# Shaping a nanobody against serine acetyltransferase

The surface this nanobody covers on bacterial serine acetyltransferase is made mostly of loops, with a little helix at the margins. Glutamates and lysines are scattered across it, among valines, threonines and other small side chains. All structures here are modeled, so read every effect on binding as a prediction rather than a measurement.

The target sequence: MFSYPGFFAIAVYRFAHELFKNKVPLIPRIWTEFAHSKTGIDIHPGAEIGEHFFIDHGTGIVIGETTVIGKNVKLYQGVTLGALSVTKDLANEKRHPTIEDHVVIYANATILGGKTVIGENSLIGGNVWITESVAPNSMVFHKGLVTVKNKIPGNEPINFVI

The starting nanobody: QVQLQESGGGLVQAGSSLRLACAATGSISDILRMGWYRQAPGKQRGMVAIITGDGVTNYADSVKGRFTISRDNAKNTVYLQMNSLKPEDTATYYCHALTVPNIGGRTKRDDYWGQGTQVTVSS

Predicted starting complex, target first:
């Protein structure tokens, strides 16, 4: 499925990225911030993104300045491609992850770090937190435990809220 | 720019061992992953073993338990120790490096390949 907000944010990014590569100041980020305000999709113009990049739903996506994305990559909503730590000393360094070709990243996954590489043809499951590289042809899943407890009436102090 | 120089190939008998080396020079601080790929005549080039800058290794199923990839940071060299060699391991072995340099505030992915070294395993 091809969503209009994803298409719009990518289109603005592609134009902004060309200006960014030519060292045009200010305008590339202003353009991508406009797209961010309209779509909820934040793609830094410095990111290097290959062909056939696809966003589904898209709201809450953040793609940092030194991110590198290969060909035929698909992201779902809420995905963060970010840095582990950002200091003044790291401003010009590769600090965001590298996503290789044919990777699919499901909703709300967080992938951090300039040395982090997501190997080609991998599937990154939803809600994962990744700070280390993933080998090619891998599947990464979040395995969470949900605990359900009864909220027992009468255990609260009488007149506590008052 | 990264330059890769392979060494250690040759002709050996089945059951023997070889150790390939790949020395990297140039902008080596930009290397995120190195590895070995191989190509037999008439076949597509395939991954044999890889190692990332943060130490994650991965191997093709056909070589697990027999091959070991390692890295010597002081020499900027990646090794492939190949034990229990089989005739099916006969191929040209290529060193590969993935780099993502950040030059002038721009980040770009580059892939570098060595010239290849021949490994031939006789039965």
């Amino acid at each position: 499925m091809f969503s209009y907000p994803g298409f719009f944010a990518i289109a603005v990014y592609r134009f902004a990225h060309e200006l960014f590569k030519n060292k045009v100041p200010l305008i590339p980020r202003i353009w991508t911030e406009f797209a961010h305000s309209k779509t909820g999709i934040d793609i830094h113009p410095g990111a290097e993104i290959g062909e056939h990049f696809f966003i589904d739903h898209g709201t809450g996506i953040v793609i940092g300045e030194t991110t590198v994305i290969g060909k035929n990559v698909k992201l779902y909503q809420g995905v963060t491609l970010g840095a582990l730590s950002v200091t003044k000393d790291l401003a010009n360094e590769k600090r965001h992850p590298t996503i290789e070709d044919h990777v699919v990243i499901y909703a709300n996954a967080t992938i951090l770090g300039g040395k982090t590489v997501i190997g080609e043809n991998s599937l990154i499951g939803g809600n994962v937190w990744i700070t280390e590289s993933v080998a090619p042809n891998s599947m990464v899943f979040h395995k969470g435990l949900v605990t359900v407890k009864n909220k027992i009436p009468g255990n609260e102090p009488i007149n506590f809220v008052i | 720019q990264v330059q890769l120089q392979e060494s250690g190939g040759g002709l050996v008998q089945a059951g023997s061992s070889l150790r390939l080396a790949c020395a990297a020079t140039g902008s080596i601080s930009d290397i995120l992953r190195m590895g070995w790929y191989r190509q037999a005549p008439g076949k597509q080039r395939g991954m044999v073993a890889i190692i990332t800058g943060d130490g994650v290794t991965n191997y093709a199923d056909s070589v697990k338990g027999r091959f070991t990839i390692s890295r010597d940071n002081a020499k900027n060299t990646v090794y492939l120790q190949m034990n229990s060699l089989k005739p099916e391991d006969t191929a040209t072995y290529y060193c590969h490096a993935l780099t993502v340099p950040n030059i002038g505030g721009r980040t770009k992915r580059d892939d570098y390949w060595g010239q290849g070294t021949q490994v031939t395993v006789s039965s």

Residues are numbered sequentially along each chain, without an antibody numbering scheme. Each mutant is compared with the parent sequence, meaning the best design up to that point.

## CDR3 and the target's N92–K94 stretch

In the presence of N102->Y, predicted binding to the target appears greatly enhanced. The binder's asparagine hydrogen bonds to the backbone of the target's N92 and E93 and rests against E93. Tyrosine gives up those bonds and lies against a wider patch: T66, N92, E93 and K94.

Long polar side chains such as glutamate and lysine have carbon-rich stems that an aromatic ring can cover. That broad contact is probably worth more than hydrogen bonds that water could also supply. Y102 joins the parent sequence.

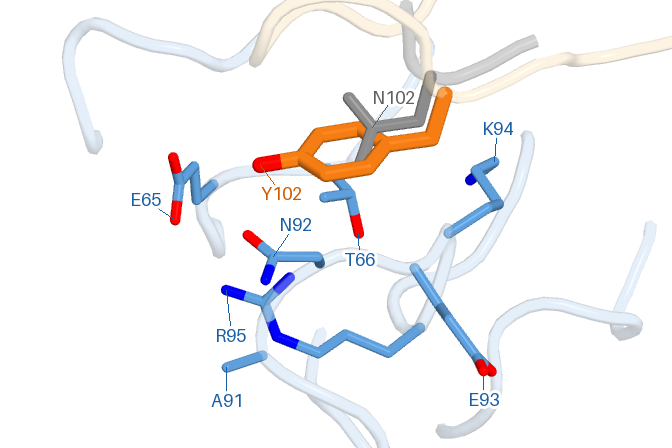
N102->Y beside the target's T66 and N92–K94, with the old side chain in gray, the new one in orange and target residues in blue. Dashes in these pictures mark polar contacts in a single prediction; the text follows the consensus of the predictions, so the two can differ.

## The base of CDR3 and the target's V117

After L98->N, the binder is expected to show a large loss in affinity relative to the parent sequence. Leucine makes a hydrophobic contact with the target's V117, whereas asparagine loses it and only grazes the target's E100. The binder's V100 also leaves the target's V68, although its L32 picks up the target's T98. A polar amide seems a poor replacement beside a valine.

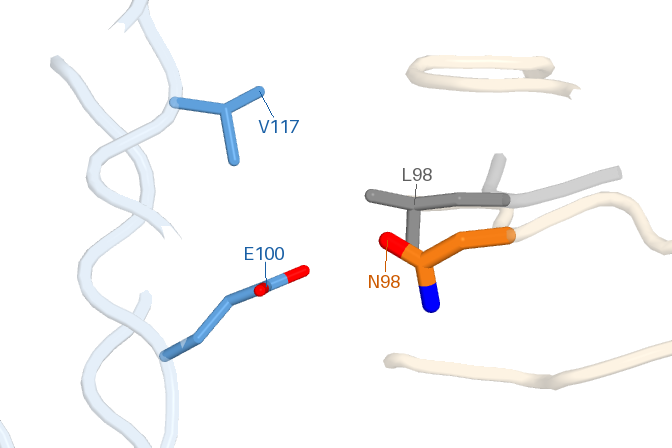
L98->N with the target's E100 and V117.

Upon L98->V, the modeled complex forms less readily. Valine is hydrophobic but one carbon shorter than leucine, and it makes no consistent contact with the target. The binder's V100 again leaves V68, and new contacts from its L32, N58 and R106 do not make up the difference. The penalty is milder than with asparagine, suggesting that both nonpolar character and reach matter. L98 stays.

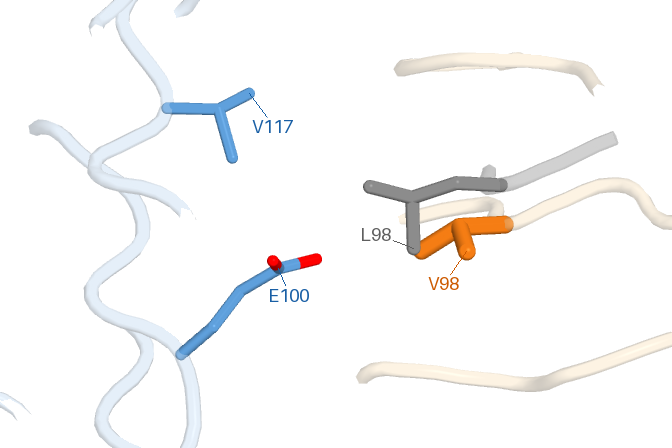
L98->V with the target's E100 and V117.

## CDR2 along the target's A135 and P136

If N58->I is engineered into CDR2, the target is predicted to find the binder a much looser partner. Isoleucine touches the target's A135 just as asparagine does, while the binder's nearby V56 loses contact with the target's S133. So small a change in contacts does not explain so large a drop.

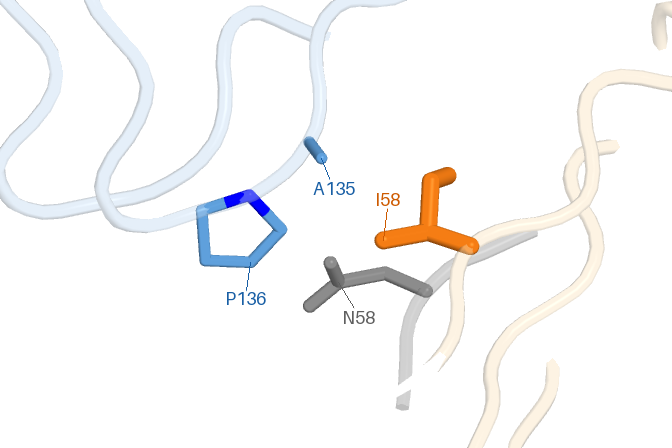
N58->I next to the target's A135 and P136.

Versus the parent sequence, the N58->Y variant is probably about as good a binder in the model. Tyrosine keeps the contact with the target's A135, extends to P136 and hydrogen bonds to N137, all without a clear benefit. Since this larger residue is tolerated, isoleucine's problem may be its branching near the backbone or its lack of a polar group. The parent keeps N58.

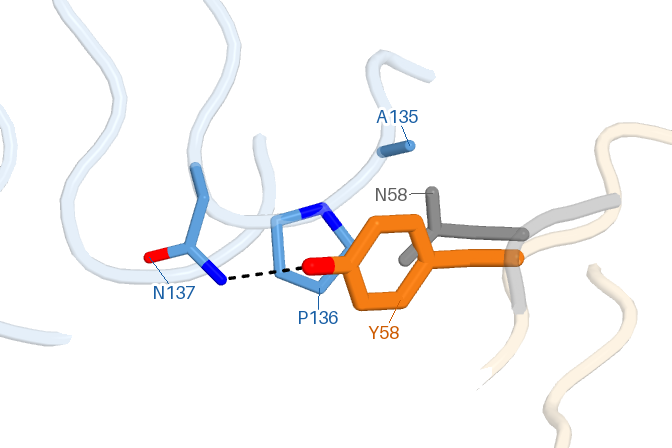
N58->Y alongside the target's A135, P136 and N137.

## CDR3 between the target's V68 and K94

Of the parent sequence and the V100->E variant, the better predicted binder is the parent, by a wide margin. The binder's valine sits against the target's V68 and K94. Glutamate keeps both contacts and adds a salt bridge to K94 and a hydrogen bond to the target's T98.

However, the binder's L98 separates from V117, and its T107 from T66. The likely lesson is that a new salt bridge cannot pay for stripping water from a charge and disturbing the packing around it. V100 is retained.

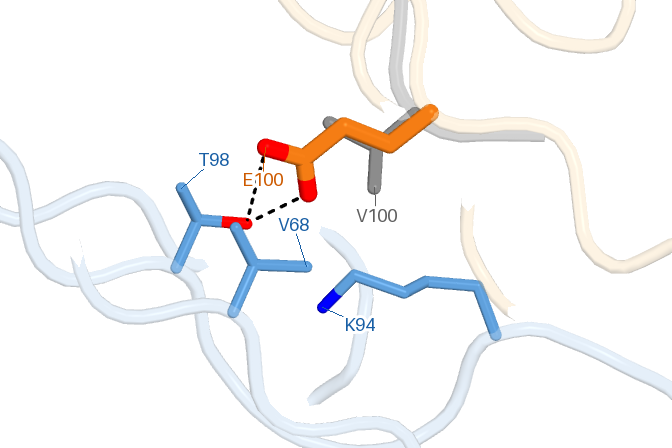
V100->E among the target's V68, K94 and T98.

## CDR1 facing the target's V117 and E100

In the presence of L32->P, modeled binding appears sharply diminished. In the parent, the binder's leucine leans on the target's K115 and V117, but proline only brushes them. The binder's V100 also loses V68. Proline reaches less far and restricts the backbone, and either property could be responsible. L32 remains.

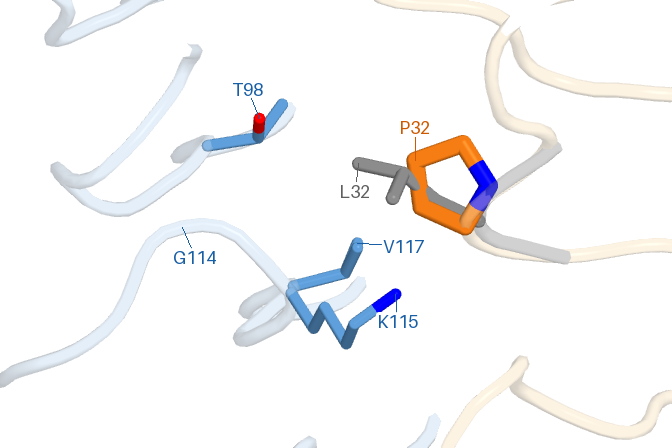
L32->P near the target's K115 and V117.

After R33->T, the binder is predicted to lose much of its affinity relative to the parent sequence. The arginine forms a salt bridge with the target's E100. Threonine, short and neutral, loses that bridge and scarcely meets V117. The binder's R109 gains a salt bridge to the target's D101, but this apparently cannot substitute, and the mutation is dropped.

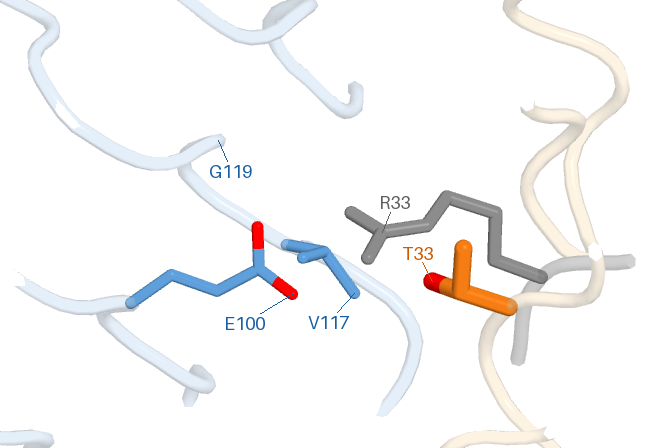
R33->T with the target's E100, V117 and G119.

## The CDR3 tip near the target's F20–K23

Upon G104->P, the complex is computed to form less readily. The binder's glycine makes a backbone hydrogen bond to the target's K23. Proline loses this bond and makes only glancing contact with F20. Two positions along, the binder's R106 loses its salt bridge to E48 and its contact with K21.

Proline has no backbone NH and cannot adopt many of glycine's conformations, so it probably reshapes the loop tip. Even relieving the like-charge pairing of R106 and K21 does not compensate. G104 stays.

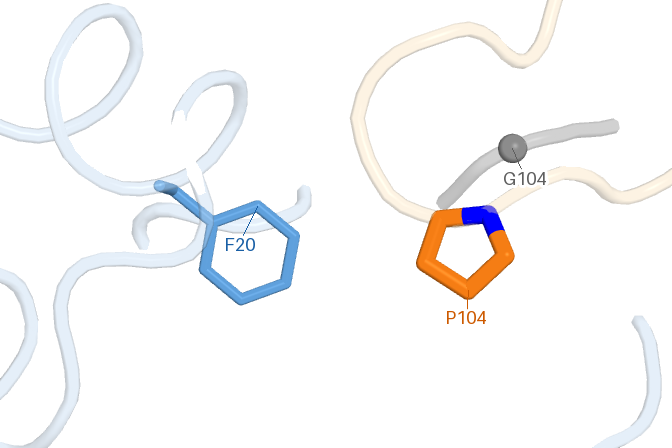
G104->P near the target's F20, with the old binder laid onto the new pose.

## CDR1 opposite the target's E100

If R33->S is introduced, the target is expected to find the binder a far looser partner. The model cannot place this mutant on the target with confidence, so there are no reliable new contacts to describe. Like threonine, serine lacks the length and charge for arginine's salt bridge to the target's E100, which is a plausible cause. The parent keeps R33.

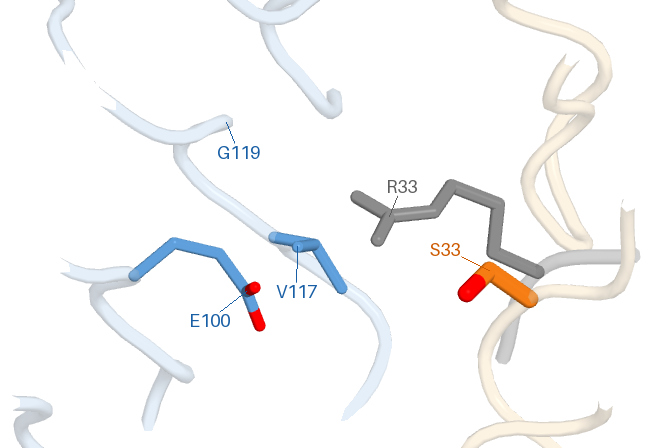
R33->S with the target's E100, V117 and G119.

## CDR3 over the target's T66 and V68, and beside F20

Versus the parent sequence, the T107->V variant is probably the stronger binder, according to the model. Threonine sits on the target's T66 and V68. Valine keeps both and also touches K94, while the binder's Y102 lets go of that lysine.

The K94 contact also comes and goes in mutants that retain threonine, so it is a weak explanation. More likely, swapping a hydroxyl for a methyl group suits the nonpolar surface of V68 while preserving the side chain's shape. V107 joins Y102 in the parent sequence.

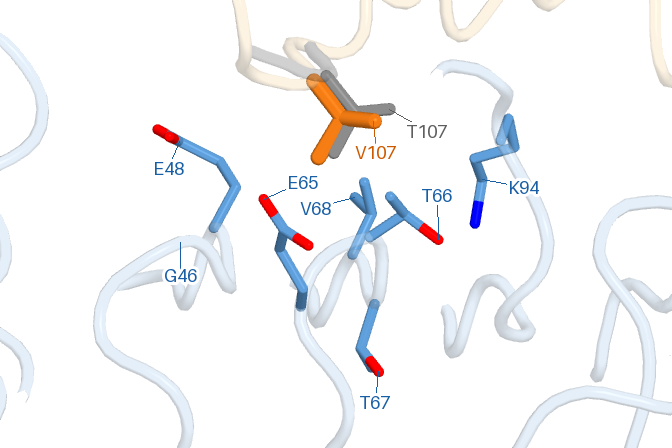
T107->V amid the target's T66, V68, K94 and their neighbors.

Of the new parent and the G105->N variant, neither is clearly the better predicted binder. The glycine only skims the target's F20 and E65. Asparagine hydrogen bonds to the backbone of F20 and lies against F20 and K23, while contact with K94 passes from the binder's V107 back to Y102. The added interactions may just offset the cost of ordering a polar side chain. G105 is kept.

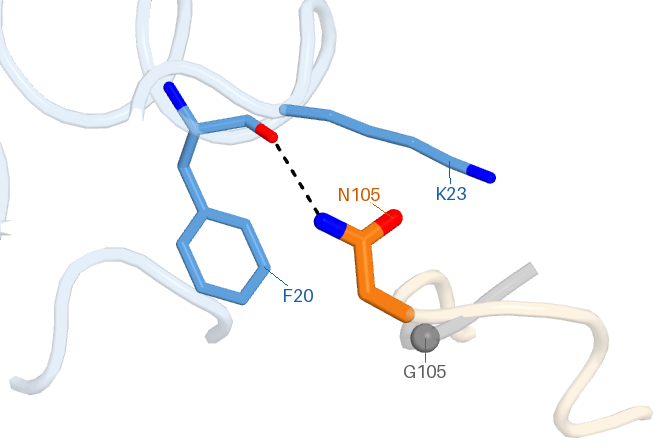
G105->N beside the target's F20 and K23.

## CDR2 at the target's E132 and S133

In the presence of V56->I, predicted binding appears essentially unaffected. The binder's valine touches the target's S133, and isoleucine touches both S133 and E132. There is room for the extra carbon, but this polar surface seems to offer little reward for it. The parent keeps V56.

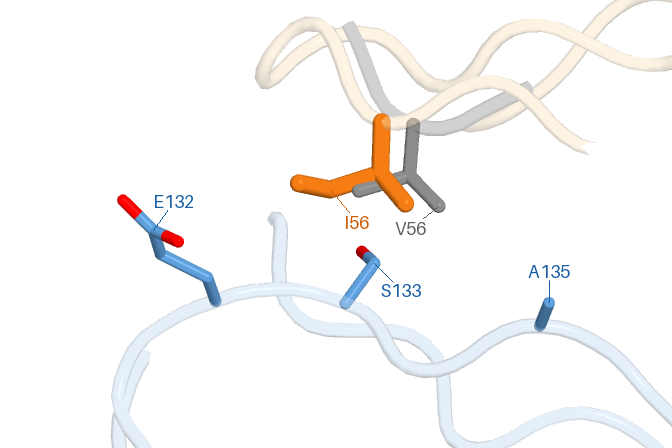
V56->I with the target's E132, S133 and A135.

## CDR3 and CDR1 around the target's E100

After R109->Y, the binder is expected to show a steep loss in affinity relative to the parent sequence. This CDR3 arginine, like R33, forms a salt bridge with the target's E100. Tyrosine gives that up and settles against V68, and the binder's L98 loses V117. An aromatic ring seems unable to replace the charge pairing here, so R109 stays.

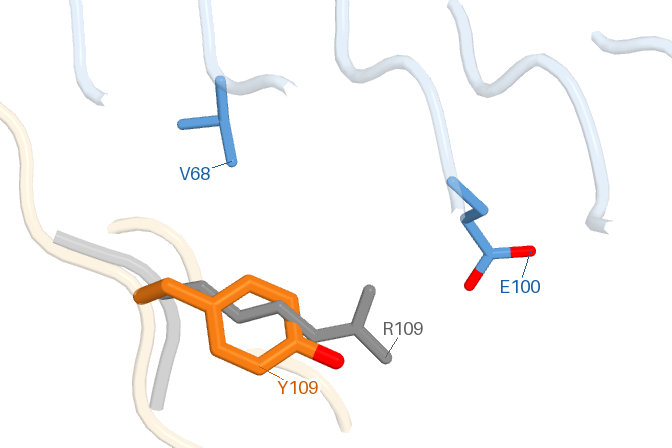
R109->Y with the target's V68 and E100.

Upon R33->N, the modeled complex forms far less readily. The salt bridge to the target's E100 disappears, and asparagine makes only faint contact with V117. Three short, neutral polar residues have now fared poorly at this position. Polarity alone seems insufficient, although these mutants cannot separate arginine's charge from its length.

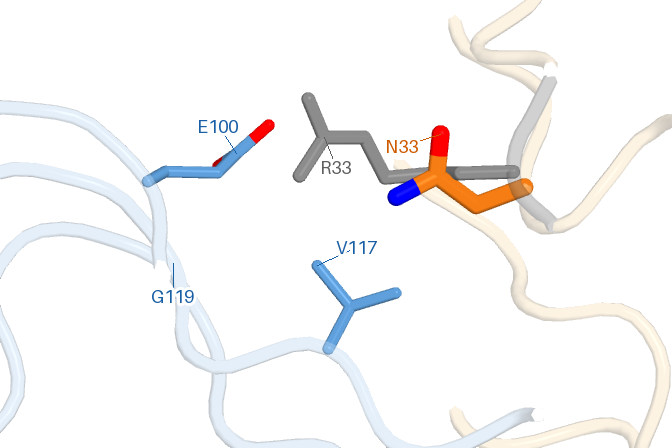
R33->N with the target's E100, V117 and G119.

## The whole interface

The best design overall carries N102->Y + T107->V. It is predicted to bind far better than the starting nanobody, and its interface is modeled with confidence.

Its sequence: QVQLQESGGGLVQAGSSLRLACAATGSISDILRMGWYRQAPGKQRGMVAIITGDGVTNYADSVKGRFTISRDNAKNTVYLQMNSLKPEDTATYYCHALTVPYIGGRVKRDDYWGQGTQVTVSS

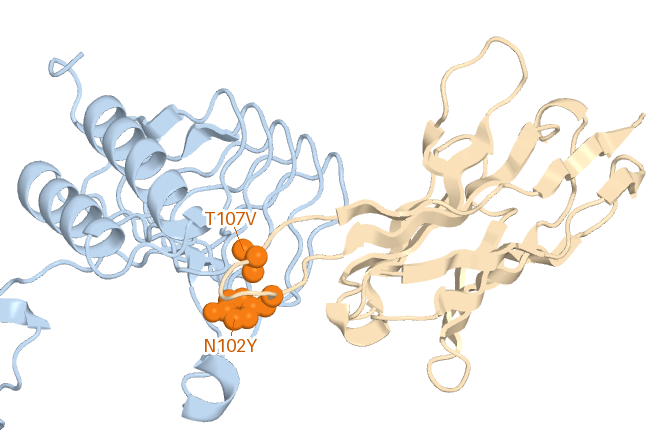
The whole final complex, with the target in pale blue, the binder in pale orange and the side chains that differ from the start as orange spheres.

## What this target wants

The predictions favor close packing over the target's T66, V68 and N92–K94, supplied by a tyrosine at binder position 102 and valines at 100 and 107. They also favor leucines at binder positions 32 and 98, long enough to reach the target's V117, and arginines at 33 and 109 to pair with its E100.

At the CDR3 tip, the models prefer glycine at 104, with the binder's R106 bridging to the target's E48. CDR2 lies along the target's S133–P136 stretch, where the binder's D54 supplies hydrogen bonds, though that residue is untested. Extra contacts from binder positions 56, 58 and 105 bring no clear predicted gain.

The predictions argue against proline at binder positions 32 and 104, isoleucine at 58, a shorter or polar side chain at 98, a negative charge at 100, and neutral replacements for the arginines at 33 and 109.